# Nanobody variants against a bacterial HicB-like antitoxin

The target was a bacterial HicB-like antitoxin of toxin-antitoxin system domain-containing protein.

Target sequence: MVDTAAARSALECGSEAAAAAALANGMRYVVIIEKGASSFGAYVPDLPGCAAVGETREEALRLIRKAVDLHVSSMREHGDPLPEPTSSTEYVQV

Starting nanobody, numbered sequentially along the chain: QVQLVESGGGLVQVGGSLRLSCVVSGSVSSILLMGWYRQAPGKRREMVADILTNGKTYYAGSVKGRFTISRDNAKKTSYLQMNNVKPEDTGVYYCRLIASDDYWGQGTQVTVSS

Predicted complex (target, then binder):
């Protein structure tokens, strides 16, 4: 027996807000923030072309989070596969 | 203040073509998405096309293959090329801009006649 209520509920929740929430909870992408002379750039290595610029680090972080949400939500809504997050960061003493 | 000004709407025959433009004026932060939505009488405003920062485009199923969104970053302008229009494409078309805030234009009417 197929659980029709659960399937229907998942479809309703997954159409917009619930899909975005599930993504936020279950997947993480590395964000790189670069300090410039008068601004901050941010980008996501595993999402090519996903980038934003802010006047402060905090603004750049807010904007890149919003950009990631837009890219991922669009991919999920249109059946594009999400890239696997394969990047990580490390510090090396010099 | 940021303003979005749509233009290019009007009357078009079934099977014809029309090009909509949306010009962004004012100072705006990093533009994350430009898009087009439409609303027919008695219906919800629906997504038509989006173009993201990487140039990736997405379309509603009903317009895919007939409409093309593009953007000119130097002019802060998005375009919607509407080809092979159908009666169901009739409605008010709204430009959308997502940056630090979300902005909407006031809309331009498109009417498809037989």
């Amino acid at each position: 027996m197929v659980d029709t209520a659960a399937a229907r509920s998942a479809l309703e929740c997954g159409s917009e807000a619930a899909a975005a929430a599930a993504l936020a909870n279950g997947m993480r992408y590395v964000v790189i923030i670069e300090k410039g002379a008068s601004s901050f750039g941010a980008y996501v290595p595993d999402l090519p072309g996903c980038a934003a610029v802010g006047e402060t680090r905090e603004e750049a972080l807010r904007l890149i989070r919003k950009a990631v949400d837009l890219h991922v939500s669009s991919m999920r809504e249109h059946g594009d596969p999400l890239p696997e997050p394969t990047s990580s960061t490390e510090y090396v003493q010099v | 203040q940021v303003q979005l000004v749509e233009s290019g709407g009007g009357l078009v025959q079934v099977g014809g073509s029309l090009r909509l433009s949306c010009v962004v004026s004012g100072s705006v932060s990093s533009i994350l998405l430009m898009g087009w939505y439409r609303q027919a009488p008695g219906k919800r405003r629906e997504m038509v096309a989006d173009i993201l920062t990487n140039g990736k485009t997405y379309y509603a199923g009903s317009v895919k293959g007939r409409f093309t969104i593009s953007r000119d970053n130097a002019k802060k302008t998005s375009y919607l090329q509407m080809n092979n229009v159908k009666p169901e494409d009739t409605g008010v078309y709204y430009c959308r801009l997502i940056a630090s805030d979300d902005y909407w234009g006031q809309g331009t009417q498109v009417t498809v006649s037989s």

All structures and binding outcomes described here came from computational prediction, not measurement.

## L to I at position 52

Changing L to I at position 52, in CDR2, weakened predicted binding. Both side chains packed against target H71, so the contacts did not explain the loss, although isoleucine's branch near the backbone may have fitted less well. The starting design remained the parent.

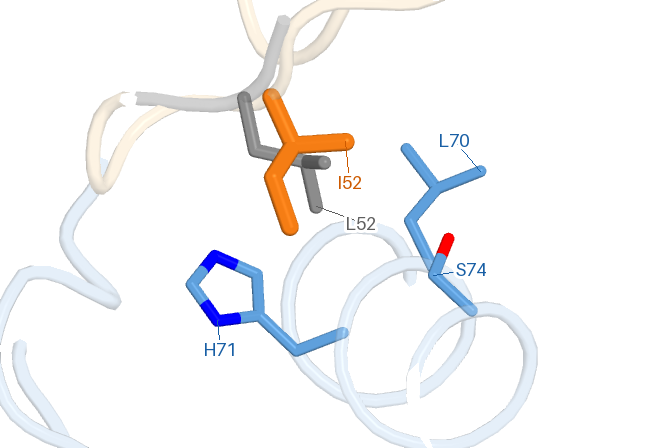
L to I at position 52 beside target L70, H71 and S74, with the old side chain gray, the new one orange and target residues blue. These views use one predicted model apiece and draw its polar contacts as dashes; the text counts only contacts that most of the models share.

## I to Y at position 98 and S to Y at position 100

Carrying I to Y at position 98 and S to Y at position 100, the binder was predicted to attach far less firmly. In the parent's CDR3, I98 lay against the target's helical K66 and L70, and the backbone of S100 hydrogen-bonded to K66. The variant could not be placed reliably, perhaps because two large rings crowded the helix. It was dropped.

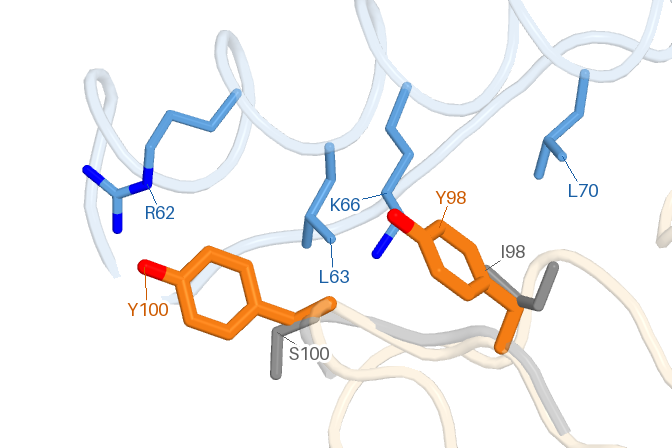
The tyrosines at 98 and 100 on the parent's pose, near target R62, L63, K66 and L70.

## L to Q at position 32 and S to D at position 100

With L to Q at position 32 and S to D at position 100, predicted recognition of the target was much poorer than in the parent. L32, in CDR1, had rested on target K66, A67 and L70, a largely nonpolar patch that glutamine might suit badly. No dependable complex emerged to separate this effect from that of the aspartate, and neither change was kept.

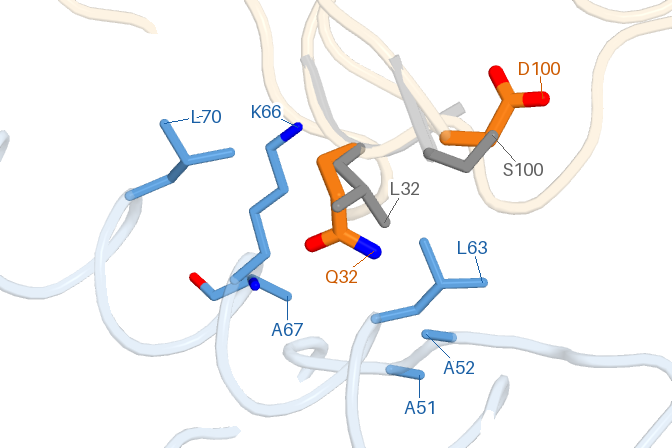
L to Q at 32 and S to D at 100 on the parent's pose, near target L63, K66, A67 and L70.

## Y to K at position 58

The variant with Y to K at position 58 seemed, in the model, to bind less strongly than the parent. This CDR2 tyrosine had covered target S74, M75 and H78 and hydrogen-bonded to D80. Lysine touched only target E77, and a new backbone hydrogen bond from binder T57 to target H78 apparently did not make up for the ring. Y58 was retained.

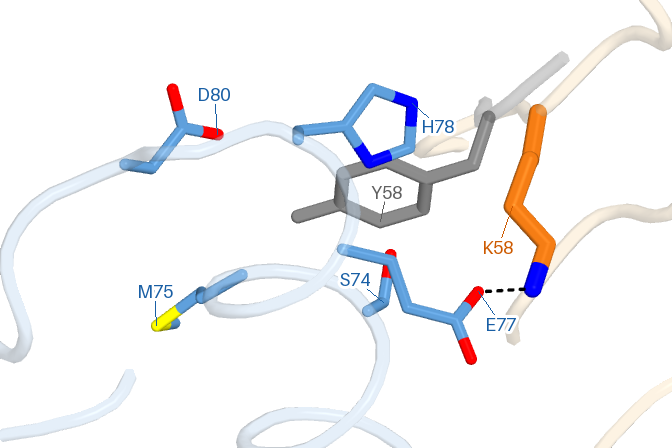
Y to K at 58 with target S74, M75, E77, H78 and D80.

## S to G at position 30 and K to I at position 56

Changing S to G at position 30 and K to I at position 56 greatly weakened predicted binding. S30 in CDR1 had hydrogen-bonded to the backbone of target V53, and K56 in CDR2 had formed a salt bridge with target D80. Neither new residue had the polar side chain to do the same. The variant had no trustworthy binding mode and was discarded.

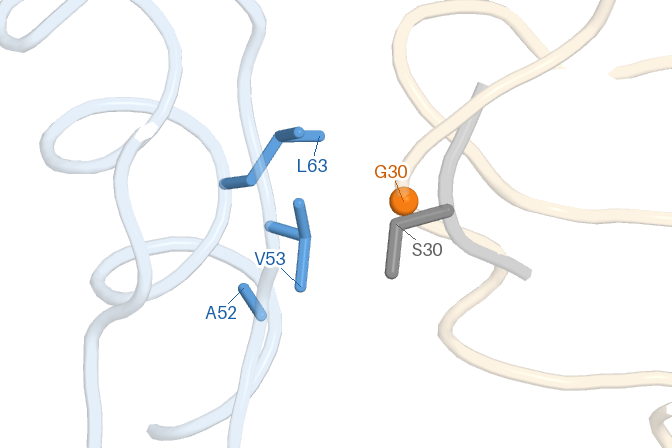
S to G at 30 near target A52, V53 and L63.

## Y to L at position 59 and I to L at position 98

Carrying Y to L at position 59 and I to L at position 98, the binder was expected to attach much less firmly. Y59 had reached target H78 through its backbone, which leucine could also do, and leucine resembled the I98 that met target K66 and L70. The old contacts thus gave no clear reason why the placement became uncertain. The parent stood.

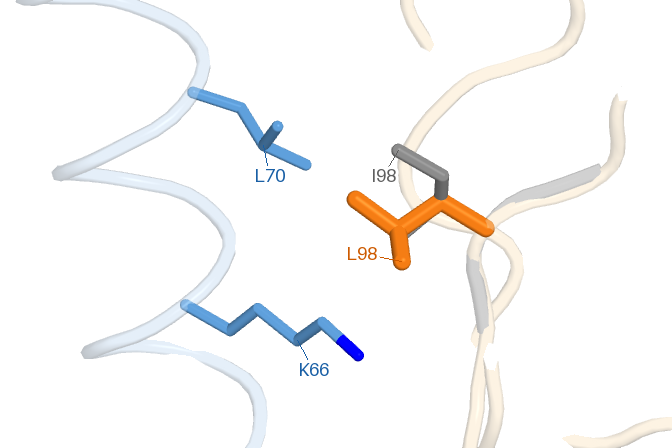
I to L at 98 on the parent's pose, beside target K66 and L70.

## L to S at position 33 and Y to F at position 59

In the variant with L to S at position 33 and Y to F at position 59, modelled recognition fell far below the parent's. L33 in CDR1 had packed against target L70, a contact that a small polar serine would probably lose. Position 59 shed only a hydroxyl, but with no reliable complex neither change could be singled out. Both were set aside.

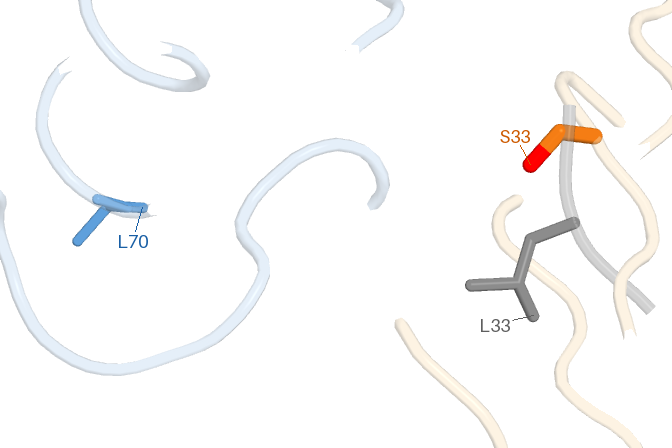
L to S at 33 beside target L70.

## L to Y at position 32 and T to N at position 53

The variant with L to Y at position 32 and T to N at position 53 appeared to have lower predicted affinity than the parent. The binder shifted, with Y32 against target H71 instead of leucine's patch on K66, A67 and L70. T53 had hydrogen-bonded to target H71 and the G49 backbone, whereas N53 only grazed G49. The ring may have been too large for the original seat, and the pair was not kept.

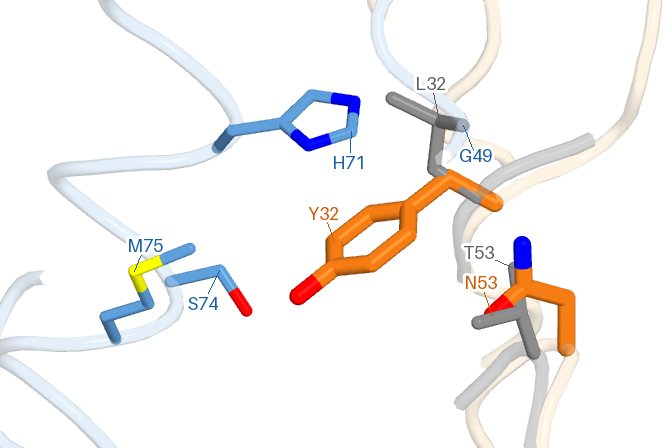
L to Y at 32 and T to N at 53, with the parent laid onto the variant's pose near target G49, H71, S74 and M75.

## T to F at position 53 and I to L at position 98

Changing T to F at position 53 and I to L at position 98 sharply weakened computed binding, leaving no credible pose. Phenylalanine put a bulky ring where threonine had hydrogen-bonded to target G49 and H71, while leucine reshaped the contact with target K66 and L70. Either could have been responsible, and the parent was unchanged.

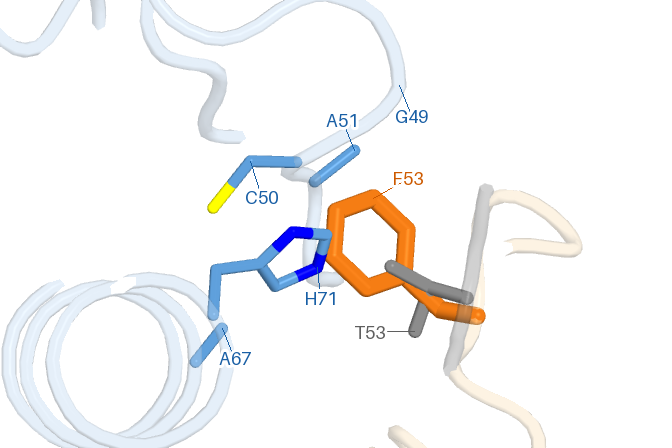
T to F at 53 on the parent's pose, among target G49, C50, A51, A67 and H71.

## L to Q at position 32 and L to Y at position 52

Carrying L to Q at position 32 and L to Y at position 52, the binder was predicted to hold the target far less firmly. Both leucines had made nonpolar contacts, L32 with target K66, A67 and L70, and L52 with target H71. As in the earlier Q32 variant, the complex was poorly defined, which cast suspicion on glutamine without isolating it. Neither change went forward.

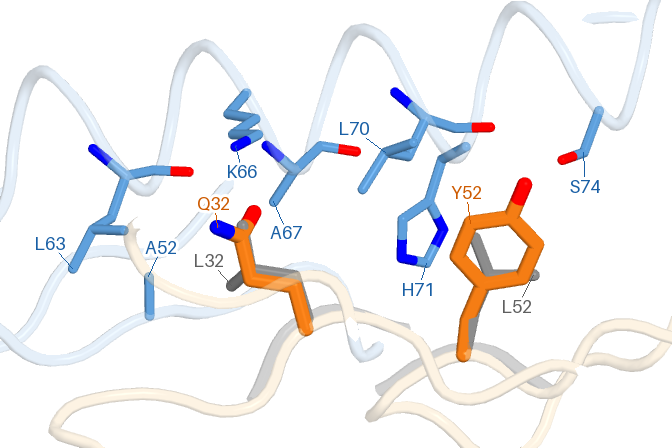
L to Q at 32 and L to Y at 52 on the parent's pose, near target K66, A67, L70 and H71.

## S to F at position 30

In the variant with S to F at position 30, predicted recognition improved over the parent. Serine's hydrogen bond to the backbone of target V53 gave way to a ring lying on A52 and V53, and binder L32 gained a contact with target L63. Covering this nonpolar strand was apparently worth more than the hydrogen bond. This variant became the parent.

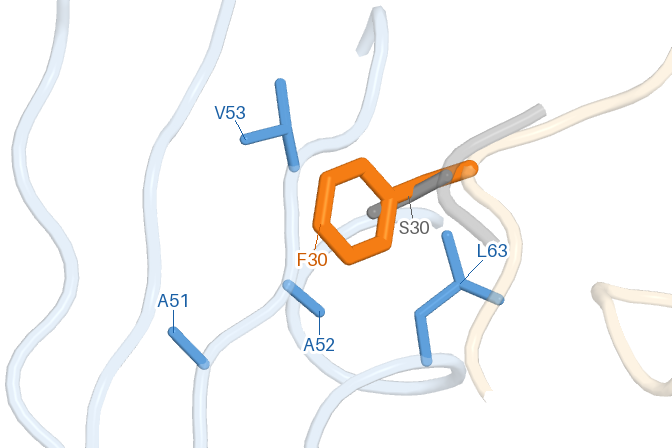
S to F at 30 with target A51, A52, V53 and L63.

## L to N at position 52 and Y to K at position 58

The variant with L to N at position 52 and Y to K at position 58 seemed, by prediction, to bind far less strongly than the parent. It lost the leucine on target H71 and the tyrosine on target S74, H78 and D80, and found no convincing pose. K58 had already been unfavorable alone, and a polar residue at 52 may have added to the cost. Both were dropped.

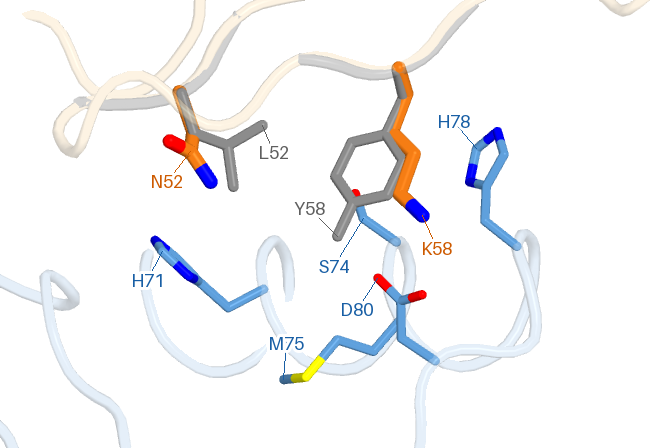
L to N at 52 and Y to K at 58 on the parent's pose, near target H71, S74, H78 and D80.

## F to S at position 30 and T to F at position 53

Changing F to S at position 30 and T to F at position 53 greatly weakened predicted binding. S30 regained its hydrogen bond to target V53 and still touched A52, but the ring's packing on V53 was gone. F53 pressed on target G49 and C50, where the parent's threonine had only brushed A51, and binder S100 lost its backbone bond to target K66. Reversing the gain at 30 probably explained part of the drop. The parent stayed.

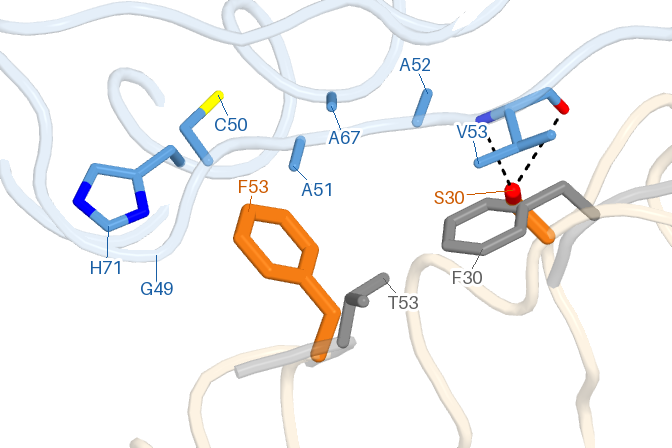
F to S at 30 and T to F at 53 with target G49, C50, A51, A52 and V53.

## Y to F at position 58 and S to N at position 100

Carrying Y to F at position 58 and S to N at position 100, the binder was expected to attach less firmly. It took a different pose, with F58 on target P45 and P48 instead of S74 and H78, and N100 without a lasting contact in place of serine's backbone bond to target K66. The tyrosine's hydrogen bond to target D80 may have helped hold the original orientation. Neither change was kept.

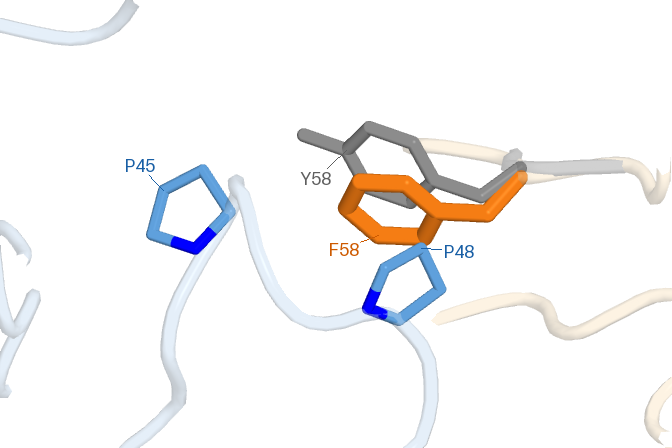
Y to F at 58, with the parent laid onto the variant's pose near target P45 and P48.

## N to A at position 54 and S to D at position 100

With N to A at position 54 and S to D at position 100, modelled recognition was better than in the parent. A54 in CDR2 kept asparagine's contact with target G49 but not with H71. D100 preserved the backbone bond to target K66, packed against L63 and formed a salt bridge with R62, despite the like charge of nearby E59. The salt bridge was a plausible source of the gain, though untested alone, and the earlier loss with D100 now pointed more toward Q32. Both changes entered the parent.

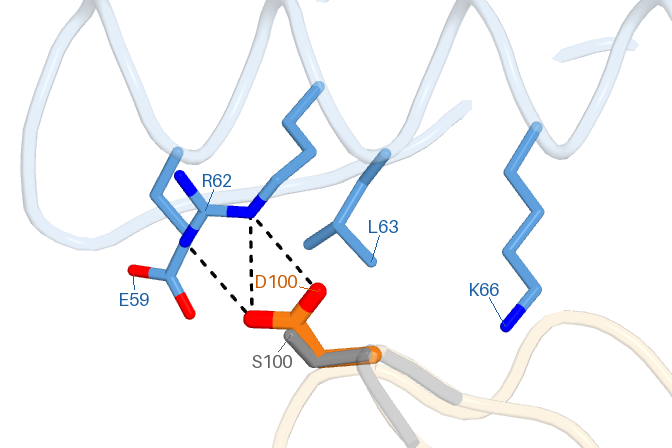
S to D at 100 with target E59, R62, L63 and K66.

## L to F at position 52 and T to S at position 53

The variant with L to F at position 52 and T to S at position 53 appeared, in the model, to bind more strongly than the parent. Leucine had met only target H71, whereas F52 spanned L70, H71 and S74, although binder L33 lost its contact with target L70. S53, like threonine, merely skimmed target G49 and A51. Wider coverage of the helix was the likelier explanation, and both changes were carried forward.

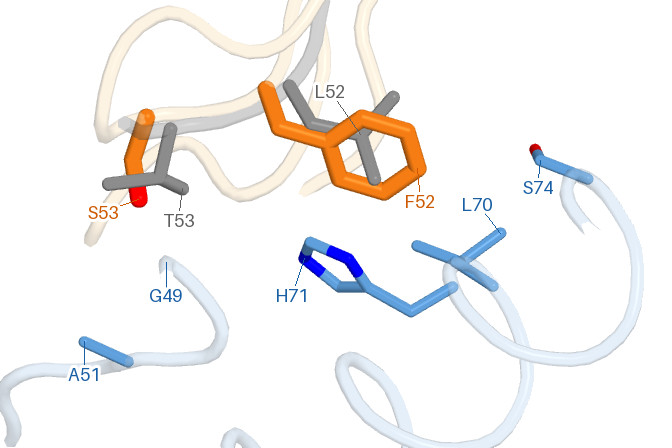
L to F at 52 and T to S at 53 with target G49, A51, L70, H71 and S74.

## V to T at position 28 and I to L at position 98

Changing V to T at position 28 and I to L at position 98 severely weakened predicted binding, and the binder could not be placed with confidence. V28 in CDR1 had made no consistent contact, while I98 sat on target K66 and L70. Every variant containing L98 had fared this way, suggesting that isoleucine's shape mattered, although L98 was never tried alone. The parent was retained.

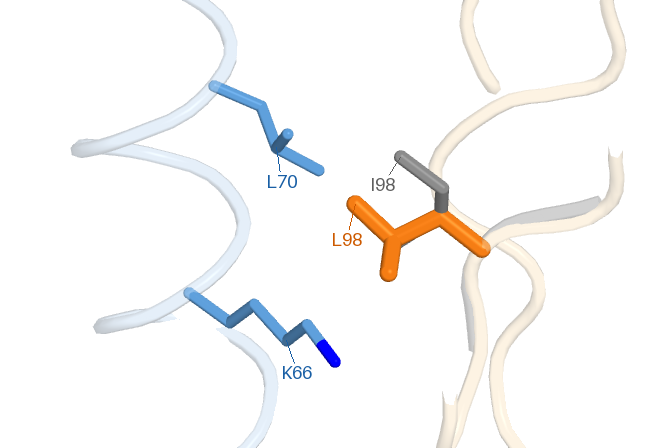
I to L at 98 on the parent's pose, next to target K66 and L70.

## S to G at position 53 and Y to N at position 58

Carrying S to G at position 53 and Y to N at position 58, the binder was predicted to attach less firmly. G53 gave up serine's marginal contacts. N58 hydrogen-bonded to target S74 and touched H78 but lacked tyrosine's bond to D80, probably because it was too short. Binder L32 also lost target L63. The variant was dropped.

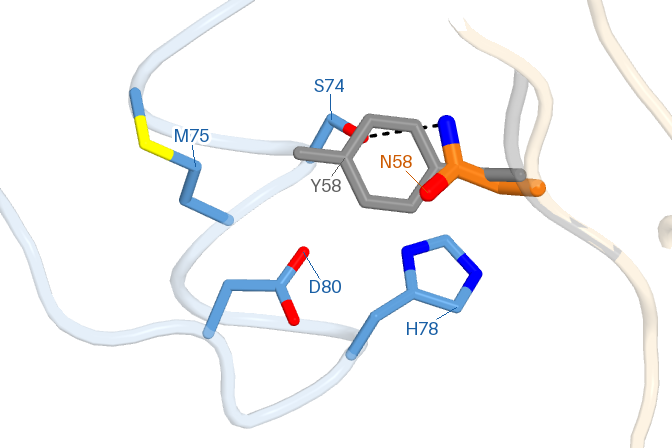
Y to N at 58 with target S74, M75, H78 and D80.

## The final design and what the target favored

The best design combined S to F at position 30, L to F at 52, T to S at 53, N to A at 54 and S to D at 100. It was predicted to bind far better than the start, through a confidently modelled interface.

Final sequence: QVQLVESGGGLVQVGGSLRLSCVVSGSVSFILLMGWYRQAPGKRREMVADIFSAGKTYYAGSVKGRFTISRDNAKKTSYLQMNNVKPEDTGVYYCRLIADDDYWGQGTQVTVSS

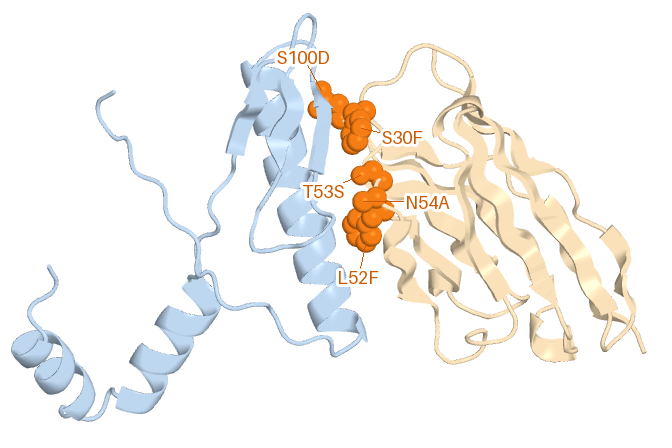
The final complex, with the target pale blue, the binder pale orange and the side chains that differ from the start as orange spheres.

The predictions favored nonpolar coverage of the target's helical face and neighboring strand. Binder F30 lay on target A52 and V53, and was the only gain shown by a single change. Binder L32 covered target L63, K66, A67 and L70, I98 met K66 and L70, and F52 spanned L70, H71 and S74. Small residues at binder positions 53 and 54 suited the target's G49 loop.

Polar contacts flanked this core. On one side, the predictions favored acidic binder D100 and D102 opposite target R62 and K66, with the backbone at 99 and 100 also bonding to K66. On the other, binder K56 and Y58 engaged target D80, while Y58 and framework M47 rested on target H78.

The predictions disfavored isoleucine at binder position 52 and lysine at 58, each tested alone. Evidence from paired changes also argued against any other replacement tried for Y58, L32 or I98, and against phenylalanine at 53.